The target was a DUF1905 domain-containing protein from the Terrabacteria group.

Target sequence: MTGDALEVTGEVWYWRGPAPYHFVTVPMPQAEEIREIAAEVTYGWGMIPVSGRLGATEFTTSLWPKDGGYVVPLKDAVRRAEQIDLDDTVTVHLTIAPRDR

Starting minibinder sequence: SEELLKELLKELEKVAKEAKKAMEKHASMSDEDLKFLGLGILMMKADKIEKRLEEAGILTKETEEKIMKKVDEYYEELEEFVKEIKKEKNQ

A model of the two together, with the target as the first chain:
Amino acid sequence: MTGDALEVTGEVWYWRGPAPYHFVTVPMPQAEEIREIAAEVTYGWGMIPVSGRLGATEFTTSLWPKDGGYVVPLKDAVRRAEQIDLDDTVTVHLTIAPRDR
Amino acid sequence: SEELLKELLKELEKVAKEAKKAMEKHASMSDEDLKFLGLGILMMKADKIEKRLEEAGILTKETEEKIMKKVDEYYEELEEFVKEIKKEKNQ
């Protein structure tokens, strides 16, 4: 099955912390699919390693568990390269990429 | 109560130590990815702490600020810890 490959579309939002990050929320149907395999692919703490593409920019990151689902962090380099701002709607192409244990 | 908050902040300290262990386990990651891993662990725990305080009816702006201040302090420690990890890796 292609449960490793996802297209996540959503509005960019902001979560203030010591290193403020922008995020896109994984829609609940897809979040439920990720949750079903999370124990097999997480490298700890519920984080799901992924490789991603937004526009022409490829990157790696981890999905964070939040509010019963998952969120996709958009690091500064990705946002600048694609000129992404708060409240933009973006589509991120993700592939779950388990790391060596 | 304030005793619950103190207990939860001790849990955050324990999680900060566990974040260092996770970072060491993944030392091959880039500096940015290591910092991101550490921050994510801290923020997930902080989120759970806030939910427990909310369920107890004592979540306030003041307690949220205390939690985030501790997260900031621990994150600074994790940022410095990345340098230690990378020094050992280069040997």

All structures and binding outcomes described here were predicted computationally rather than measured.

Carrying E18K, the binder probably bound no differently from the running best, then the starting design. In helix 1, lysine lay against the target's W45 just as glutamate had, plausibly because both have a carbon stem that can rest on an aromatic ring. The binder's M44 lost contact with target M47, and the replacement was not kept.

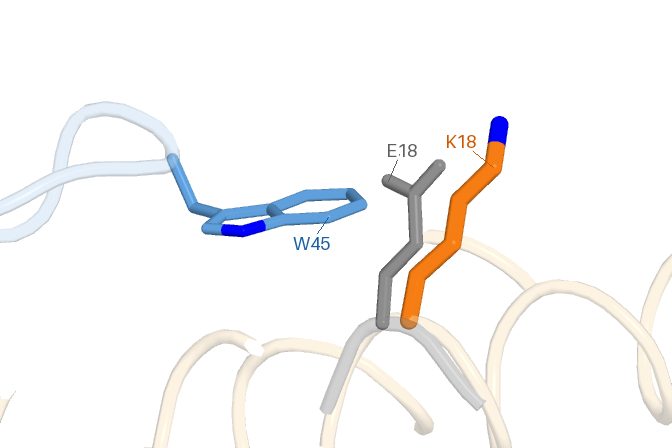
E18K beside target W45, with the old side chain in gray, the new one in orange and the target in blue. These views use one predicted model apiece and draw its polar contacts as dashes; the text goes by what most predictions agree on, which may be fewer bonds.

The next step, F36W, looked like a wash in the prediction. This helix 2 phenylalanine had nestled against target Y21, P73 and K75. Tryptophan held those contacts, reached target W64 and hydrogen-bonded to target T61. The additions brought no evident benefit, and F36 stayed.

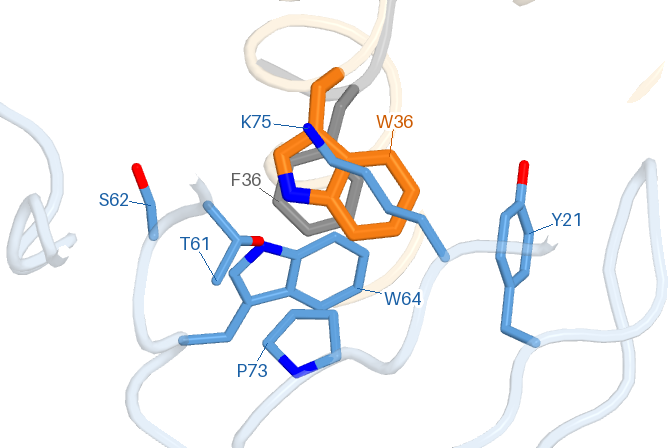
F36W among target Y21, T61, W64, P73 and K75.

With G40W on the binder, predicted binding went down against the running best. The helix 2 glycine had only grazed target M47 and W64, and the tryptophan variant could not be placed on the target with confidence. Glycine, which was retained, may have allowed a close approach that left no room for a large ring.

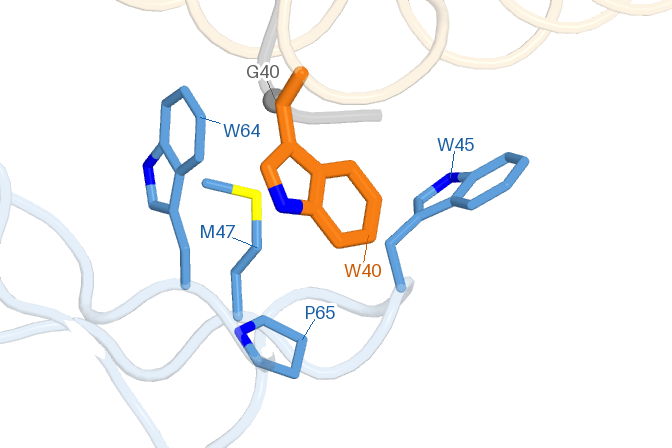
G40W with target W45, M47, W64 and P65.

Variant F36Y showed essentially no change in computed affinity. Tyrosine kept the contacts with target Y21, P73 and K75 and added W64, while the binder's M44 and Y75 slipped away from target M47 and P18, respectively. Another aromatic ring thus offered no advantage over phenylalanine, which remained.

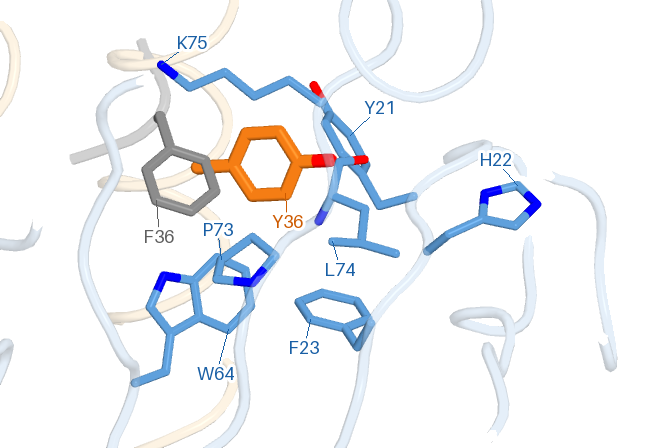
F36Y among target Y21, F23, W64, P73 and K75.

Given H26Q, the binder was expected to bind the target much as before. The loop histidine had rested on target Y43, whereas glutamine merely brushed target R99. The replacement was dropped, but it suggested that this ring contact contributed little.

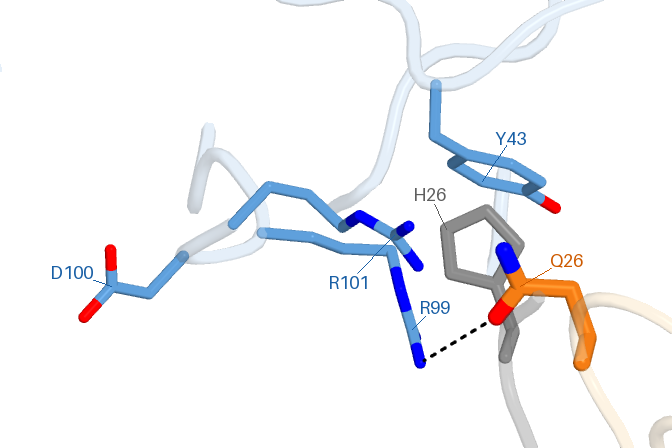
H26Q near target Y43, R99, D100 and R101.

The modelled interface for L37P was likely on a par with that of the running best. Leucine in helix 2 had touched target Y43 and M47; proline met W45 instead. The binder's D33 lost its salt bridge to target K75, its L39 and M44 left target W64 and W45, respectively, and its M43 gained target G17. Proline usually strains a helix, and these contacts did not explain why it was tolerated. Leucine stayed.

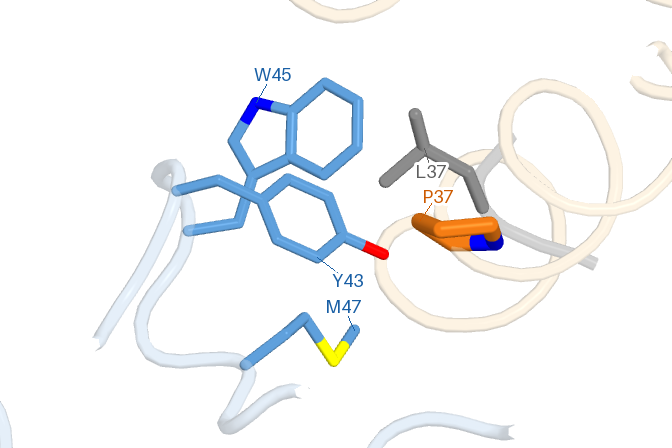
L37P beside target Y43, W45 and M47.

Carrying E18K, D33Q, L39Y and M43Y together, the binder was predicted to be about as strong as the running best. Its K18 still lay on target W45. Along helix 2, Q33 gave up the salt bridge to target K75, Y39 kept target Y21 but lost P18 and W64, and the new tyrosine at 43 added target K66 to W15 and W64. Either these changes mattered little or they offset one another, and none was kept.

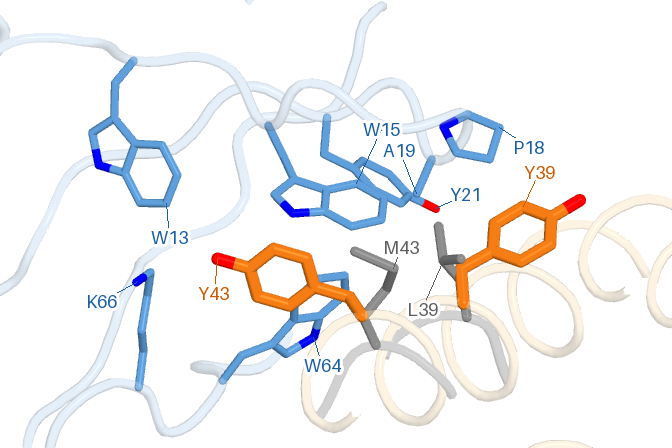
M43Y and L39Y with target W15, P18, Y21, W64 and K66.

Checked computationally, H26I looked like neither an upgrade nor a downgrade. Isoleucine leaned on target Y43 as histidine had, again suggesting an undemanding loop position. The starting design remained the running best.

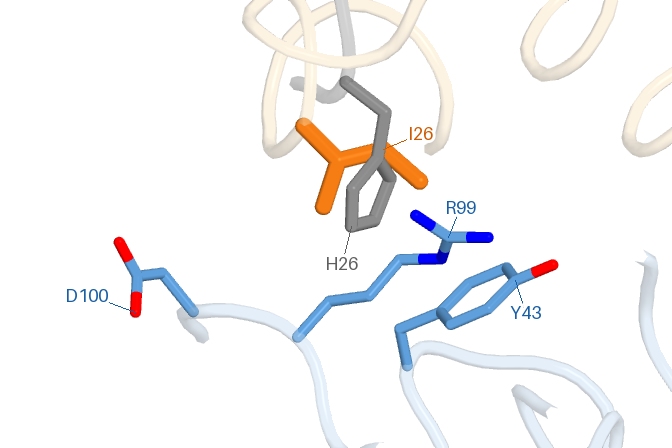
H26I near target Y43, R99 and D100.

With V15A, A22L, F36L and L37I on the binder, predicted binding rose sharply, and this became the running best. In helix 1, A15 still touched target W45, while L22 reached target Y43 and G44, where alanine had only skimmed W45. In helix 2, L36 kept target Y21 and K75 and exchanged P73 for W64, and I37 kept target Y43 but left M47. The binder's E18 also gained a hydrogen bond to target W45, and its L39 reached target W15. Aliphatic side chains may have fitted this aromatic surface more snugly, but no single replacement could be credited.

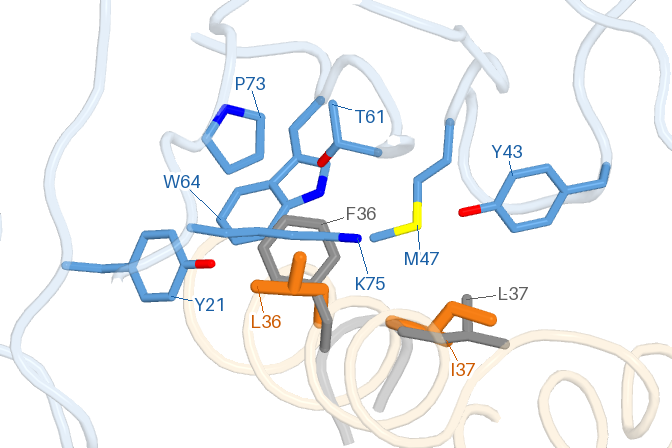
F36L and L37I among target Y21, Y43, M47, W64, P73 and K75.

Variant E32K, modelled on this new background, showed no real change in affinity. The helix 2 glutamate had lain against target K75; lysine found no lasting partner, and the binder's D72 lost target P18. Neither contact appeared essential, and E32 stayed.

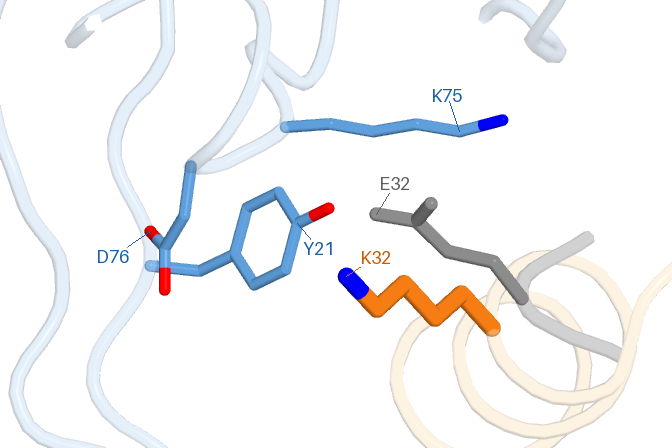
E32K near target Y21, K75 and D76.

Given L39F, M44G, D47E and D72A, the binder was expected to bind worse, and it sat differently on the target. In helix 2, F39 kept target Y21 and W64 but traded W15, P18 and A19 for F23, M47 and P73. G44 lost methionine's hold on target W45, M47 and P65, and E47 left a salt bridge with target K66 for hydrogen bonds to target Y21 and the D76 backbone. In helix 3, position 72 moved from target P18 to Y43. Removing the methionine may have unseated the binder, though this step did not isolate it. The set was discarded.

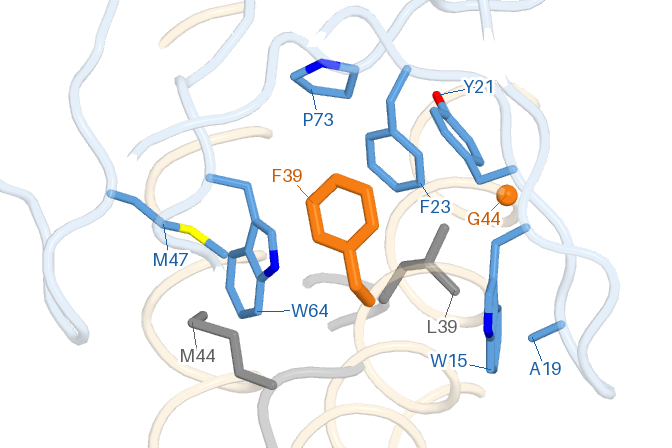
L39F and M44G with target W15, Y21, F23, M47, W64 and P73.

The predicted interface for E18R, L36R, I41V and D72N was far worse than that of the running best. No reliable bound arrangement emerged, so there were no new contacts to read. Previously, the binder's E18 and I41 had held target W45, its L36 had met target Y21, W64 and K75, and its D72 had touched target P18. Placing arginine beside the target's positive K75 was one possible cause. Nothing was carried forward.

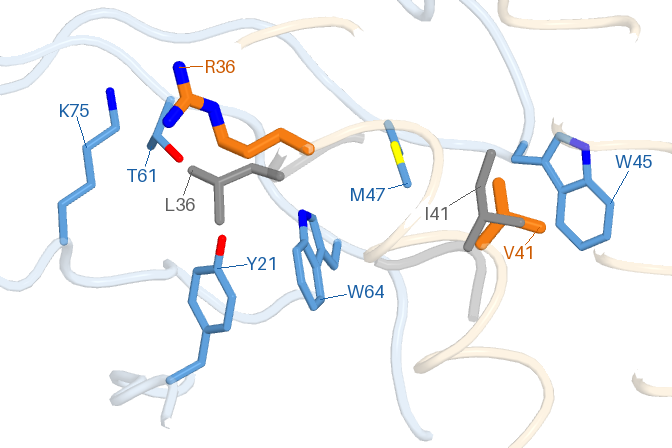
L36R and I41V with target Y21, W45, M47, W64 and K75.

Carrying L36W alone, the design was predicted to be a weaker binder than the running best. Tryptophan kept leucine's partners and added target F23 and P73, while the binder's Y75 gained a hydrogen bond to target Y21 and lost target A19. More contact did not mean a better design. Since tryptophan, tyrosine and phenylalanine had earlier performed alike, the site may simply have suited the smaller leucine better than a ring. L36 stayed.

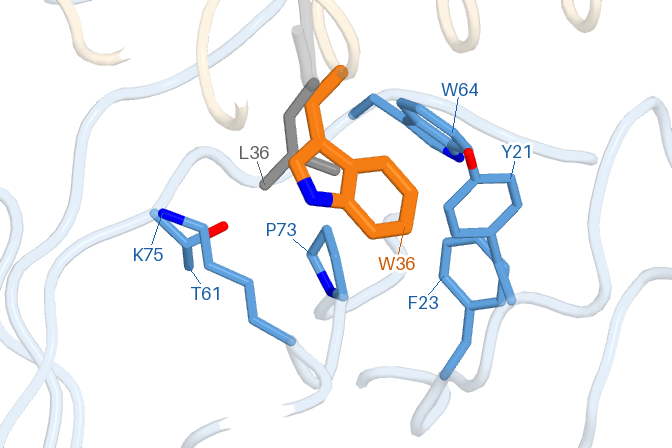
L36W among target Y21, F23, W64, P73 and K75.

Checked computationally, K45A looked like an upgrade and joined the running best. The helix 2 lysine had made only glancing contact with target W45, and alanine made no persistent contact, so the interface did not explain the gain. Alanine may have steadied the helix or relieved crowding by a long, charged side chain.

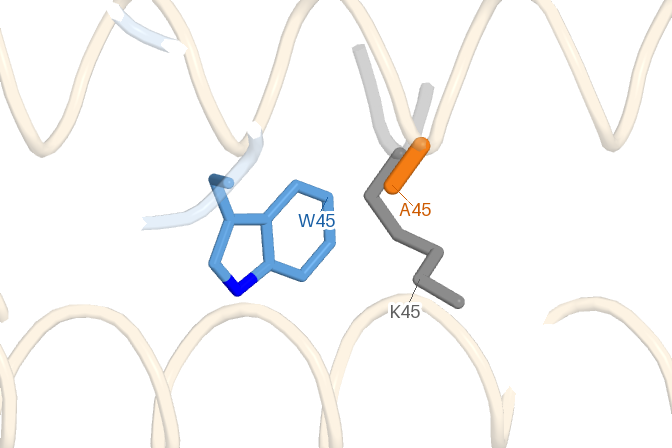
The binder's K45A beside target W45.

With E32Q, D33A, L36K and I41V in helix 2, predicted binding fell steeply, and the set was rejected. Q32 and A33 no longer engaged target K75, which cost a salt bridge. K36 touched target Y21 and hydrogen-bonded to T61, but brought its positive charge close to target K75. V41 still met target W45, while the binder's H26 and M29 lost target R99. Removing acids and adding a base near a target lysine plausibly caused repulsion. However, both steps with a positive residue at 36 also included I41V, so valine could have shared the blame.

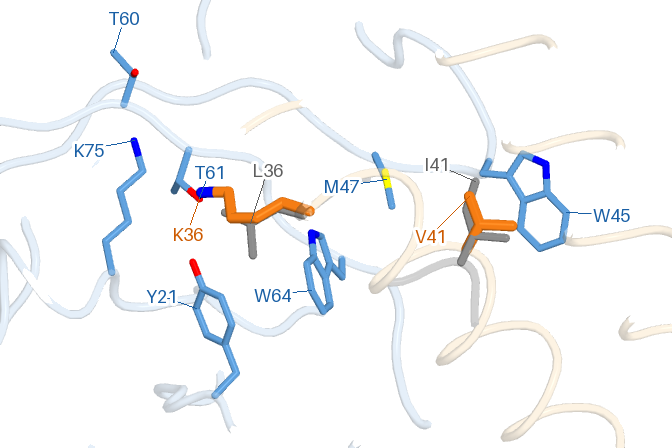
L36K and I41V with target Y21, W45, T61, W64 and K75.

Variant V71M showed a gain in computed affinity and became the running best. Valine in helix 3 had touched target P18; the longer, flexible methionine kept that contact and extended to target W15. Covering this ring apparently outweighed the loss of contact between the binder's D72 and target P18.

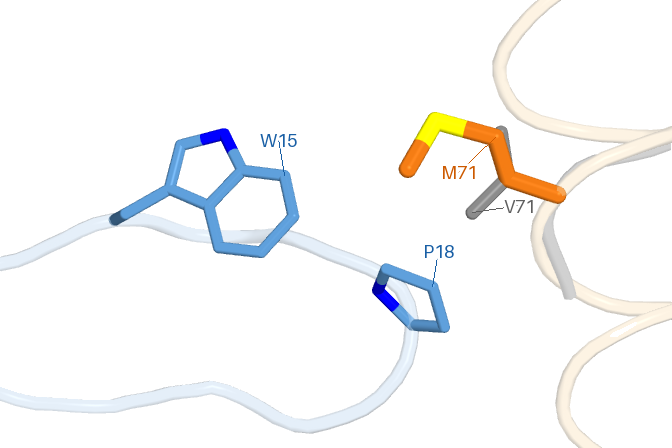
V71M beside target W15 and P18.

Given E18Q, the binder was expected to bind no differently. Glutamine preserved both the packing and the hydrogen bond with target W45, suggesting that neither required a negative charge. E18 was retained.

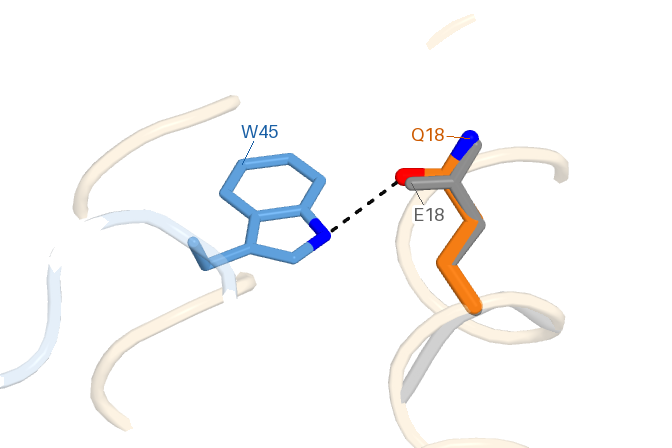
E18Q beside target W45.

The modelled interface for L22F, I41F, M43Y and A45E was far poorer than that of the running best. F22 kept target Y43 but lost G44, F41 added target M47 to W45, and the tyrosine at binder position 43 lost target F23. E45, like alanine, scarcely reached target W45. The binder shifted, its E18 lost the hydrogen bond to target W45, and its H26 and M29 came off target Y43. The added rings may together have been too bulky, though the new charge could also have mattered. None of these replacements was kept.

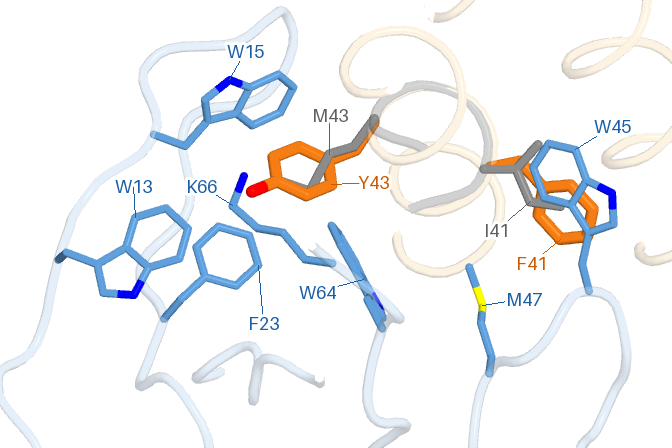
M43Y and I41F with target W15, F23, W45, M47, W64 and K66.

The best design overall carried V15A, A22L, F36L, L37I, K45A and V71M. It was predicted to bind far better than the starting design, with a confidently modelled interface.

Final sequence: SEELLKELLKELEKAAKEAKKLMEKHASMSDEDLKLIGLGILMMAADKIEKRLEEAGILTKETEEKIMKKMDEYYEELEEFVKEIKKEKNQ

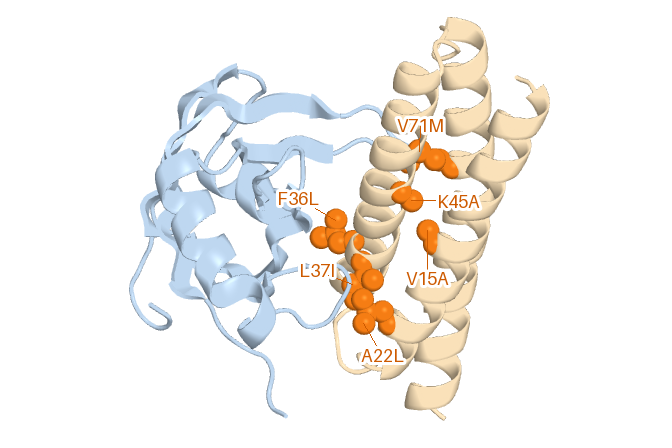
The whole final complex, with the target in pale blue, the binder in pale orange and the side chains changed from the start as orange spheres.

Against this target, the predictions favored medium-sized, nonpolar side chains laid over its aromatic rings. Binder helix 2 carried most of the interface: L36, L39 and M43 covered the patch around target W15, Y21 and W64, while I37, I41 and M44 covered the one around target Y43, W45 and M47. Binder L22, introduced together with A15, L36 and I37, extended onto target Y43 and G44, and M71 supplied the length to reach target W15. Small residues were preferred at binder positions 40 and 45, as glycine and alanine. Glutamate or glutamine at binder position 18 could hydrogen-bond to target W45, and position 26 was permissive.

The predictions argued against tryptophan at binder position 40, or in place of leucine at 36. With less certainty, because the replacements came in groups, they also disfavored a positive charge at 36 alongside valine at 41, stripping away the M44 side chain, and crowding rings into 22, 41 and 43 at once. Binder E32 and D33 could each be replaced without evident cost, but the favored design kept both beside target K75. A close fit appeared to matter more than added bulk or extra contacts.